Designing a minibinder against a Selenomonas PAS domain-containing protein

The target is a PAS domain-containing protein from Selenomonas sp., possibly a single domain of it.

Target sequence: MHQADGRILYANDALVTLFGCKTAEAFRTFSKGKASTLIHPDDKARVKAALAAQSSAKDTTATTRCRIVTQDGTTKHVCIITRQVPDEERGVVSYSVIVEEENMA

Starting binder sequence: PLPIIIVVFVPGNGDDDDDDDDDDGEFVVPGPEYIVDKDNPSDEELIDIAEEYFDEARKIFEEIVSN

Structure prediction before any mutation:
Amino acid sequence: MHQADGRILYANDALVTLFGCKTAEAFRTFSKGKASTLIHPDDKARVKAALAAQSSAKDTTATTRCRIVTQDGTTKHVCIITRQVPDEERGVVSYSVIVEEENMA
Amino acid sequence: PLPIIIVVFVPGNGDDDDDDDDDDGEFVVPGPEYIVDKDNPSDEELIDIAEEYFDEARKIFEEIVSN
Repeated sequence: MHQADGRILYANDALVTLFGCKTAEAFRTFSKGKASTLIHPDDKARVKAALAAQSSAKDTTATTRCRIVTQDGTTKHVCIITRQVPDEERGVVSYSVIVEEENMA
Repeated sequence: PLPIIIVVFVPGNGDDDDDDDDDDGEFVVPGPEYIVDKDNPSDEELIDIAEEYFDEARKIFEEIVSN
């Protein structure tokens, strides 16, 4: 069973801006179309495990806090709220809302 | 205020040593402009906010992949 770092199917333009990209095309190049590229390397395994646990528990919505790395190398703290929805063609489709958190500490 | 970012993705298919260059992957379209007014919303508040976005994102995504 594969987890968590799959192909991005849709994103709004706020995602492009969050990662410091000026165009959707720059974001596609930076992300390589993969959600895992967006997550800080030290947080990737934890985020993957959280999504897998959500899927196994059949919970529809869960929150995960992690770090992301923008195209210029800046680290940002975000809260990701994910709902996993069954899809007959793709098995499961993950819908995520990302909210940037202020990092004052 | 903080913008709300919406991402739809599929969990991985295994190895990704090759991609098929087809273009029904990432779609970046203008989404709803939602702003979180709270500085530090709780997890429950974030889930409530996100539930409204999930319905909209699902509708947009289903329309895109249906065509």

All structures and changes in binding described here were predicted by computation, and none was measured.

The first candidate changed binder Ile6 to Tyr, Phe54 to Ser, Ala57 to Gly and Phe61 to Arg. Ile6 had hydrogen-bonded through its backbone to target Asn12, while the other three, all helical, lay against target Tyr95. The candidate was a far poorer predicted binder than the start and could not be placed reliably. Stripping hydrophobic side chains from the helix probably contributed.

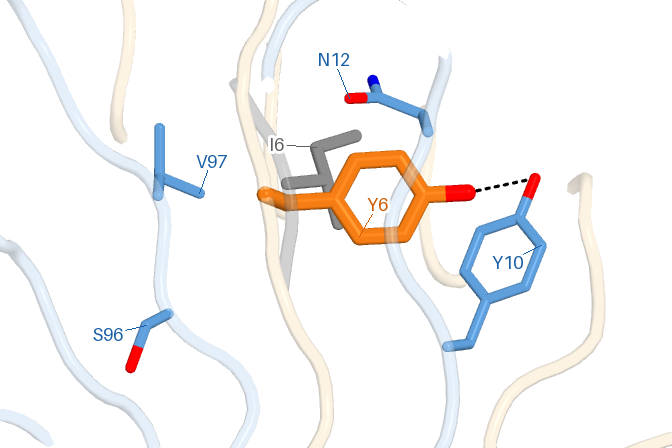
Ile6 to Tyr near target Tyr10 and Asn12, with the old side chain gray, the new one orange and target residues blue. Here and below, any dashes link polar atoms that lie close in one sampled model; the text counts only contacts that most of the models share.

The next substitutions were Ile4 to Asp, Ile5 to Met, Ile6 to Arg and Leu46 to Phe. Ile4 and Ile6 had bonded to target Asn12, Ile5 had touched target Leu15, Leu18 and Ile98, and Leu46 target Cys79, Ile81 and Val99. This was also a far poorer predicted binder, with no dependable pose. Charges may be unwelcome in this hydrophobic stretch.

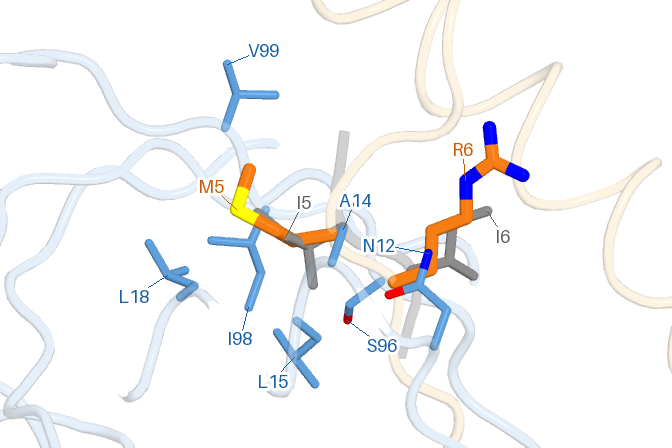
Ile5 to Met and Ile6 to Arg, with target Asn12, Leu15 and Ile98.

Another candidate combined Ile5 to Tyr and Ile6 to Val, in the strand paired with target Ile98 and Asn12, with Glu26 to Pro, in a loop grazing target Leu9 and Arg28. It was a comparable predicted binder, so the start was retained. Both strand positions kept their backbone bonds, and Pro26 met target Ile8 and Arg28. Position 5 apparently had room for a ring.

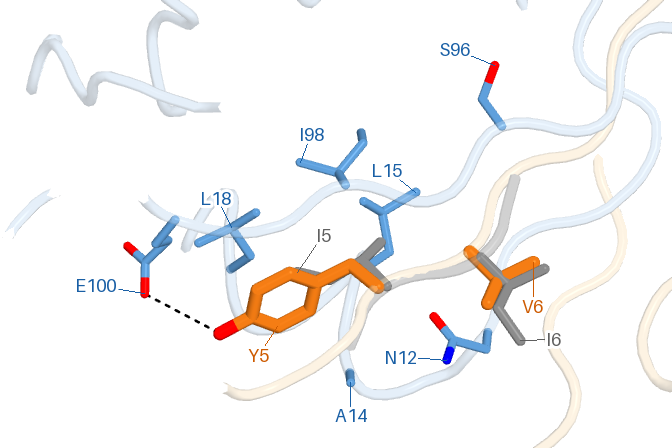
Ile5 to Tyr and Ile6 to Val, with target Asn12, Leu18 and Ile98.

Gly14 to Leu and Asp24 to Asn, at loop positions with little contact, came with Asp43 to Asn and Leu46 to Ala in the helix. Asp43 had formed a salt bridge with target Arg65, and Leu46 had covered target Cys79 and Ile81. A far poorer predicted binder resulted, its placement uncertain. Losing both charge and hydrophobic bulk may have loosened this end of the helix.

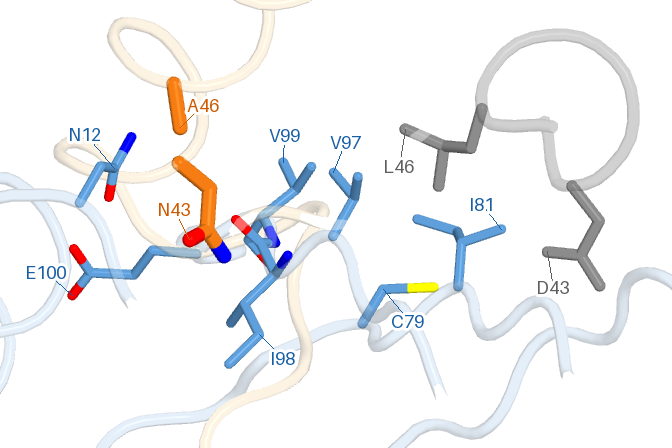
Leu46 to Ala and Asp43 to Asn, laid onto the earlier design's pose, near target Cys79, Ile81 and Val99.

Next came Ile6 to Asn, Val8 to Leu, Ala50 to Arg and Glu51 to Gln. Ile6 and Val8 had paired with target Asn12, Leu9 and Tyr10, Ala50 had faced target Ile81 and Val97, and Glu51 had bonded to target Thr61. The candidate was a far poorer predicted binder and had no trustworthy pose. A long, charged arginine plausibly fitted badly in alanine's hydrophobic niche.

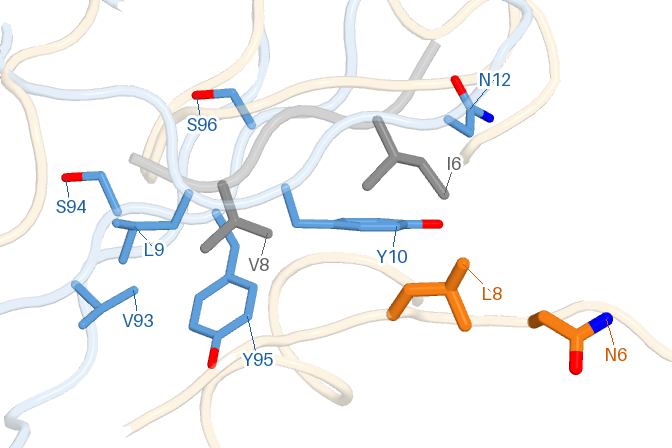
Val8 to Leu and Ile6 to Asn, laid onto the earlier design's pose, near target Leu9, Tyr10 and Asn12.

Phe27 to Thr, Glu51 to Trp and Ile60 to Phe altered residues that had touched target Leu9, Thr61 and Tyr10, respectively. Together they gave a far poorer predicted binder whose position remained unresolved. New rings may have crowded the helix face, or the loop may have missed its own ring.

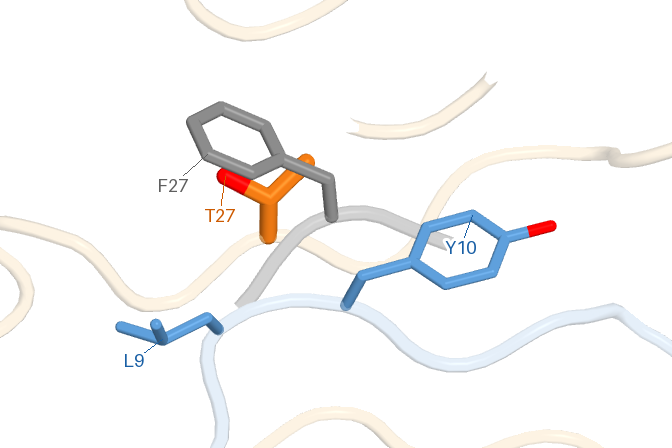
Phe27 to Thr, with target Leu9 and Tyr10.

Ile47 to Val and Phe54 to Ile both shrank helix residues. Ile47 had touched target Thr61 and Thr63, and Phe54 had spanned target Ile81 to Arg83 and Tyr95 to Val97. As a predicted binder this was about equal to the start, which remained the best design so far. Val47 kept Thr61, and Ile54 kept Arg83, Tyr95 and Val97, suggesting that position 54 did not require a ring.

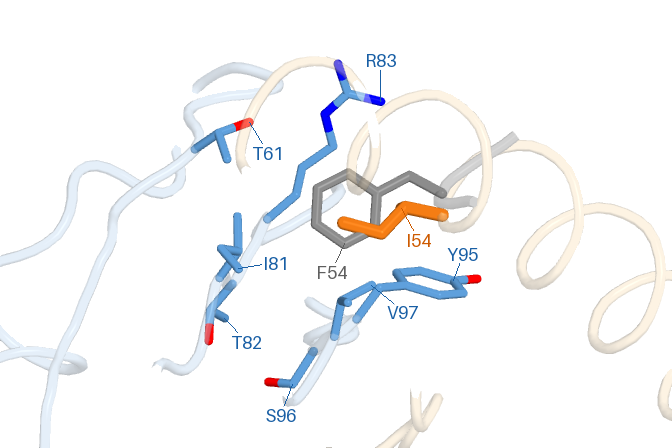
Phe54 to Ile, with target Ile81, Arg83, Tyr95 and Val97.

Phe54 to Met, at that same patch, was then paired with Pro30 to Gly, where the loop had only brushed target Asp13. This was a better predicted binder, and both substitutions were carried forward. Met54 lay on target Ile81, Thr82 and Arg83, while Gly30 made backbone hydrogen bonds to target Tyr10 and Ala11. Glycine has the amide hydrogen that proline lacks and bends more freely, which may explain the gain, although methionine could share the credit.

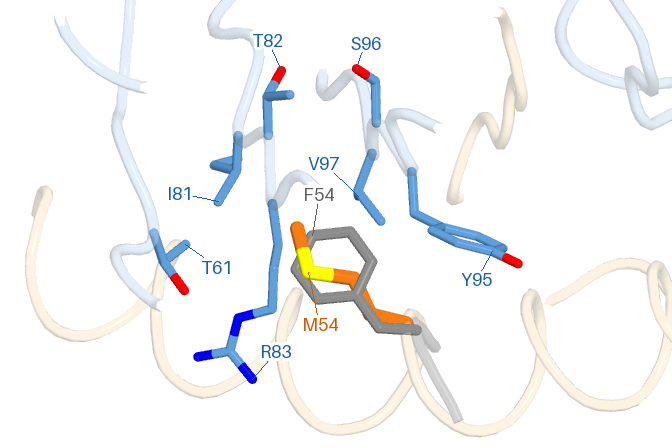
Phe54 to Met, with target Ile81, Thr82 and Arg83.

Asp21 to Ala, at a position without lasting contact, accompanied Phe27 to Tyr. The binder's Phe27 now nestled among target Ile8, Leu9, Phe27, Arg28 and Gly33. The pair made a poorer predicted binder than the best design so far. Tyr27 gained a hydrogen bond to target Ser31 but lost Gly33 and its backbone bond to Arg28, so the hydroxyl may have displaced the loop.

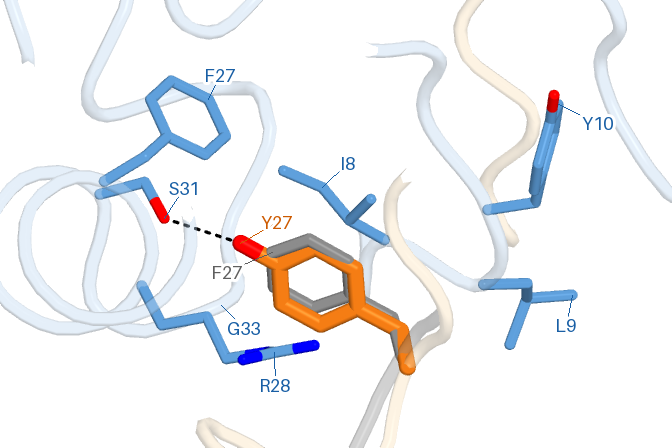
Phe27 to Tyr, with target Ile8, Arg28, Ser31 and Gly33.

The following candidate made Val7 to Phe, where the strand touched target Ile8 and Leu15, and Gly30 to Pro, where the loop bonded to target Tyr10 and Ala11. It was a far poorer predicted binder. Pro30 lost those bonds, and Phe7 left Ile8 while reaching target Ala11 and Ile98. The loop probably lost an anchor, and the ring may have been too bulky.

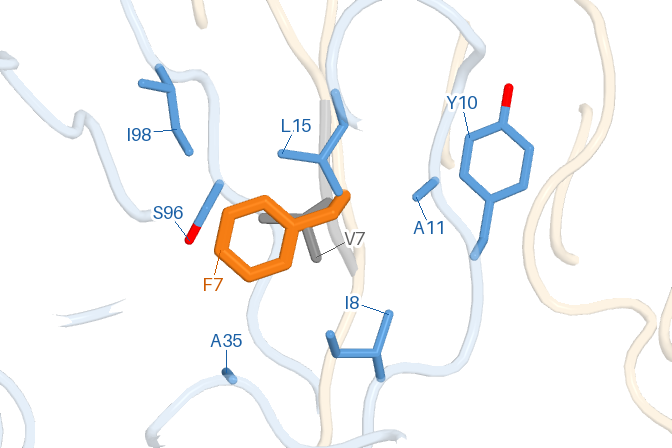
Val7 to Phe, with target Ile8, Ala11, Leu15 and Ile98.

Gly30 to Pro recurred with Ile5 to Phe, Val28 to Leu and Asp43 to Asn. Ile5 had touched target Leu15 and Leu18, Val28 and Gly30 had bonded to target Ala11, and Asp43 had paired with target Arg65. The outcome was a far poorer predicted binder with no convincing pose. Since tyrosine had been tolerated at position 5, the proline and the removed charge were likelier causes.

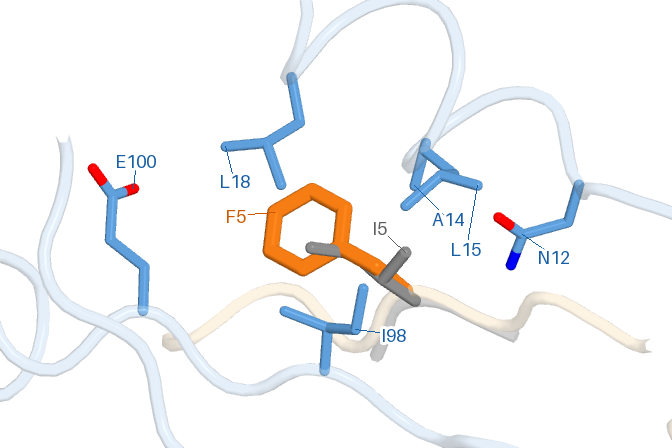
Ile5 to Phe, with target Leu15, Leu18 and Ile98.

Asn13 to Gln, Gly31 to His and Ile64 to Leu followed. Asn13 had no steady partner, Gly31 had skimmed target Tyr10, and Ile64 had rested on it. This proved a poorer predicted binder. The new residues made only glancing contacts, and binder Val10 lost its backbone bond to target Gly6. Slacker packing on Tyr10 may have contributed.

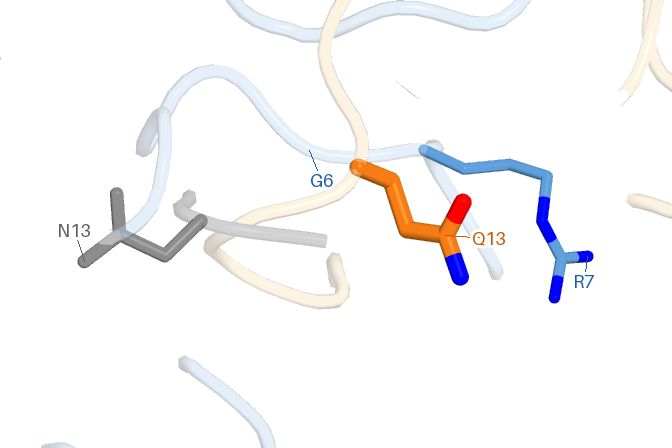
Asn13 to Gln near target Gly6 and Arg7, with the old binder laid onto the new pose.

Pro1 to Ser and Pro3 to Arg changed a tail that had scarcely met the target. They came with Val10 to Asp, at the strand's end against target Leu9 and Arg90. The candidate was a better predicted binder and became the best design so far. Arg3 touched target Ala14 and formed a salt bridge with target Glu100, Asp10 stayed beside Arg90, and binder Leu2, Asn40 and Pro41 engaged target Met104. Complementary charges and a repositioned tail could both have helped.

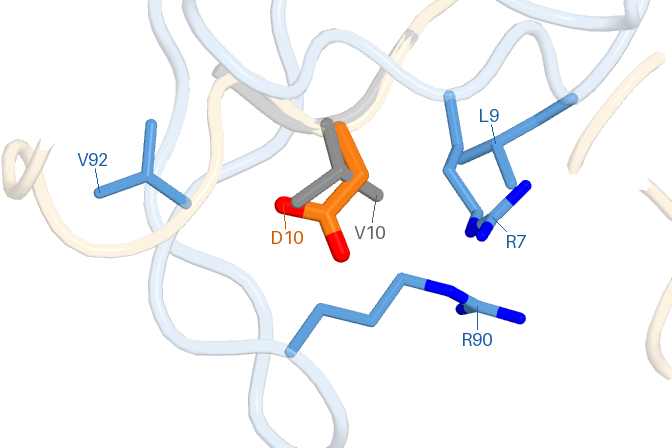
Val10 to Asp, with target Arg7, Leu9 and Arg90.

Glu26 to Pro and Gly31 to Ser, in a loop lightly touching target Arg28 and Tyr10, were combined with Met54 to Glu. Met54 had covered target Ile81, Thr82, Arg83, Tyr95 and Val97. The result was a far poorer predicted binder. Ser31 bonded to Tyr10 and Glu54 formed a salt bridge with Arg83, but position 54 lost Ile81, Thr82 and Val97. The new polar bonds probably could not repay the lost hydrophobic packing.

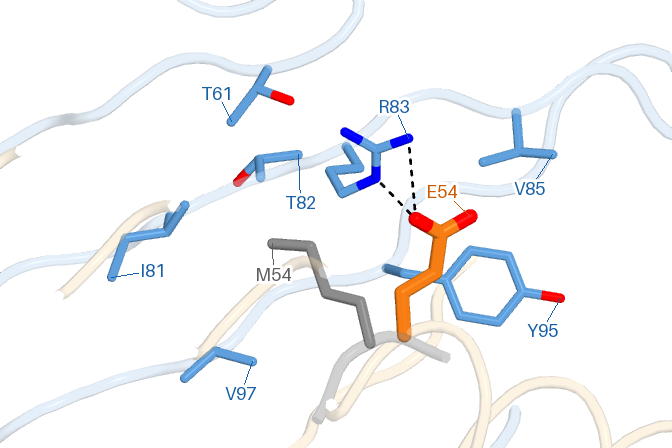
Met54 to Glu, with target Ile81, Arg83, Tyr95 and Val97.

A set of loop substitutions comprised Asp16 to Val, Gly25 to Asn, Val29 to Ala and Glu33 to Phe. Asp16 had grazed target Lys48, Gly25 had bonded to target Arg28, Val29 had touched target Ala24, and Glu33 had bonded to target Ala14 beside the like-charged Asp13. They yielded a poorer predicted binder. The bonds to Arg28 and Ala14 and several contacts with target Met104 disappeared, perhaps outweighing any relief of charge repulsion.

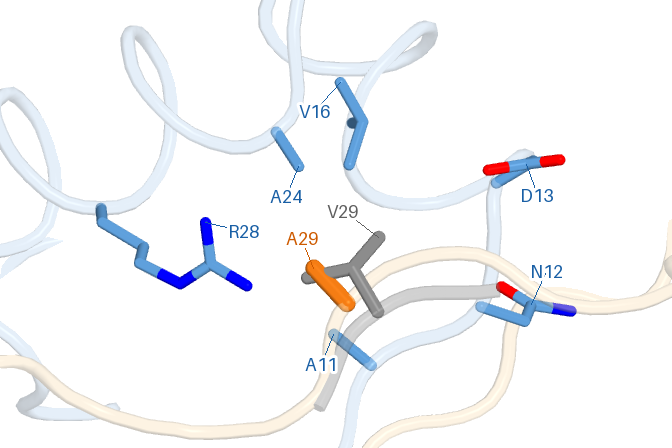
Val29 to Ala, with target Val16, Ala24 and Arg28.

Ile6 to Leu came with Asp18 to Glu, Asp20 to Asn and Pro41 to Trp. Ile6 had lain on target Tyr10 and Asn12, Asp18 on target Met1 and Pro41 on target Met104, while Asp20 had no regular partner. This predicted binder was neither better nor poorer and was not adopted. Leu6 preserved the bonds to Asn12 and Trp41 stayed on Met104, so these sites seemed to accept other hydrophobic shapes.

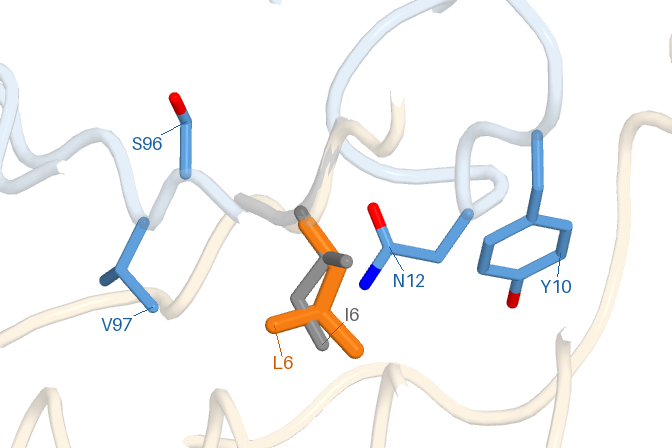
Ile6 to Leu, with target Tyr10 and Asn12.

Ile6 to Ser and Asp10 to Phe both altered the strand, where the old residues had paired with target Asn12 and Arg7. This was a far poorer predicted binder. Ser6 now paired with target Ile98 and Phe10 with target Ser94, the former partners of binder Ile5 and Phe9. The strand had apparently slipped by one residue, perhaps because the new ring competed for the site of Phe9.

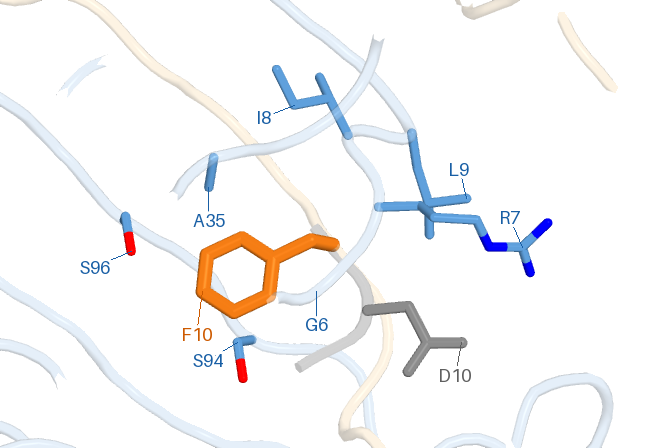
Asp10 to Phe, with target Gly6, Ala35 and Ser94.

Ile6 to Val and Val7 to Leu were tried with Asn13 to Ala and Phe61 to Tyr. Ile6 had touched target Tyr10 and Asn12, Val7 target Ile8 and Leu15, and Phe61 target Leu9, Val93 and Tyr95, whereas Asn13 had been free. The candidate was a better predicted binder, and all four were kept. Val6 and Leu7 retained their partners, Ala13 made a backbone bond to target Gly6, and target Arg90 gained a hydrogen bond from Tyr61 and a salt bridge with binder Asp10. Added polar bonds around an intact strand probably helped, though no substitution was isolated.

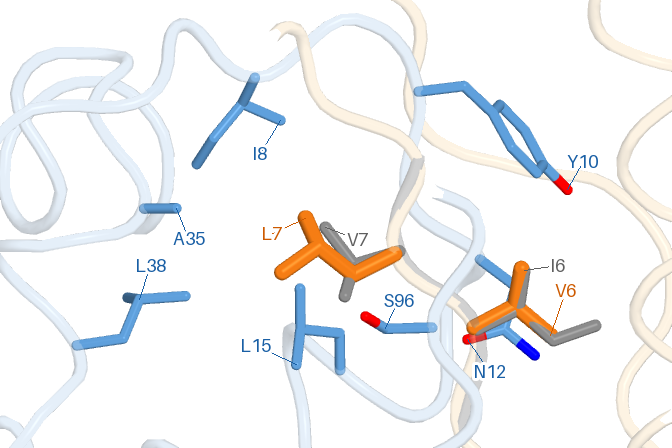
Val7 to Leu and Ile6 to Val, with target Ile8, Tyr10, Asn12 and Leu15.

That design was the best overall, a far better predicted binder than the start, with a confidently modelled interface. It carried Ser1, Arg3, Val6, Leu7, Asp10, Ala13, Gly30, Met54 and Tyr61.

Final sequence: SLRIIVLVFDPGAGDDDDDDDDDDGEFVVGGPEYIVDKDNPSDEELIDIAEEYMDEARKIYEEIVSN

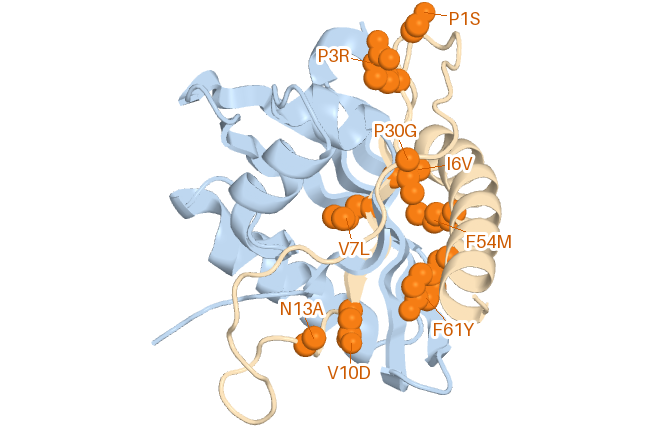
The final complex, with the target pale blue, the binder pale orange and side chains differing from the start as orange spheres.

The predictions favor a binder strand, positions 5 to 10, that pairs with target Arg7 to Asn12 on one side and Ser94 to Ile98 on the other. They favor hydrophobic side chains at 5 to 9, including Val, Ile or Leu at 6, Val or Leu at 7, and Phe at 9 against target Ala35 and Leu51. Asp10 and Tyr61 suit target Arg90, and the binder's loop fared best with Phe27 and Gly30.

Along the binder's helix, they favor Leu46, a small Ala50 and a hydrophobic residue such as Met54 over target Ile81, Tyr95 and Val97. Acidic Asp43 and Asp55 meet target Arg65 and Arg83, while Ile60 and Ile64 cover target Tyr10. They argue against polar residues at binder positions 6 and 54, phenylalanine at 7 or 10, proline at 30 and a neutral residue at 43, although each was seen only alongside other substitutions.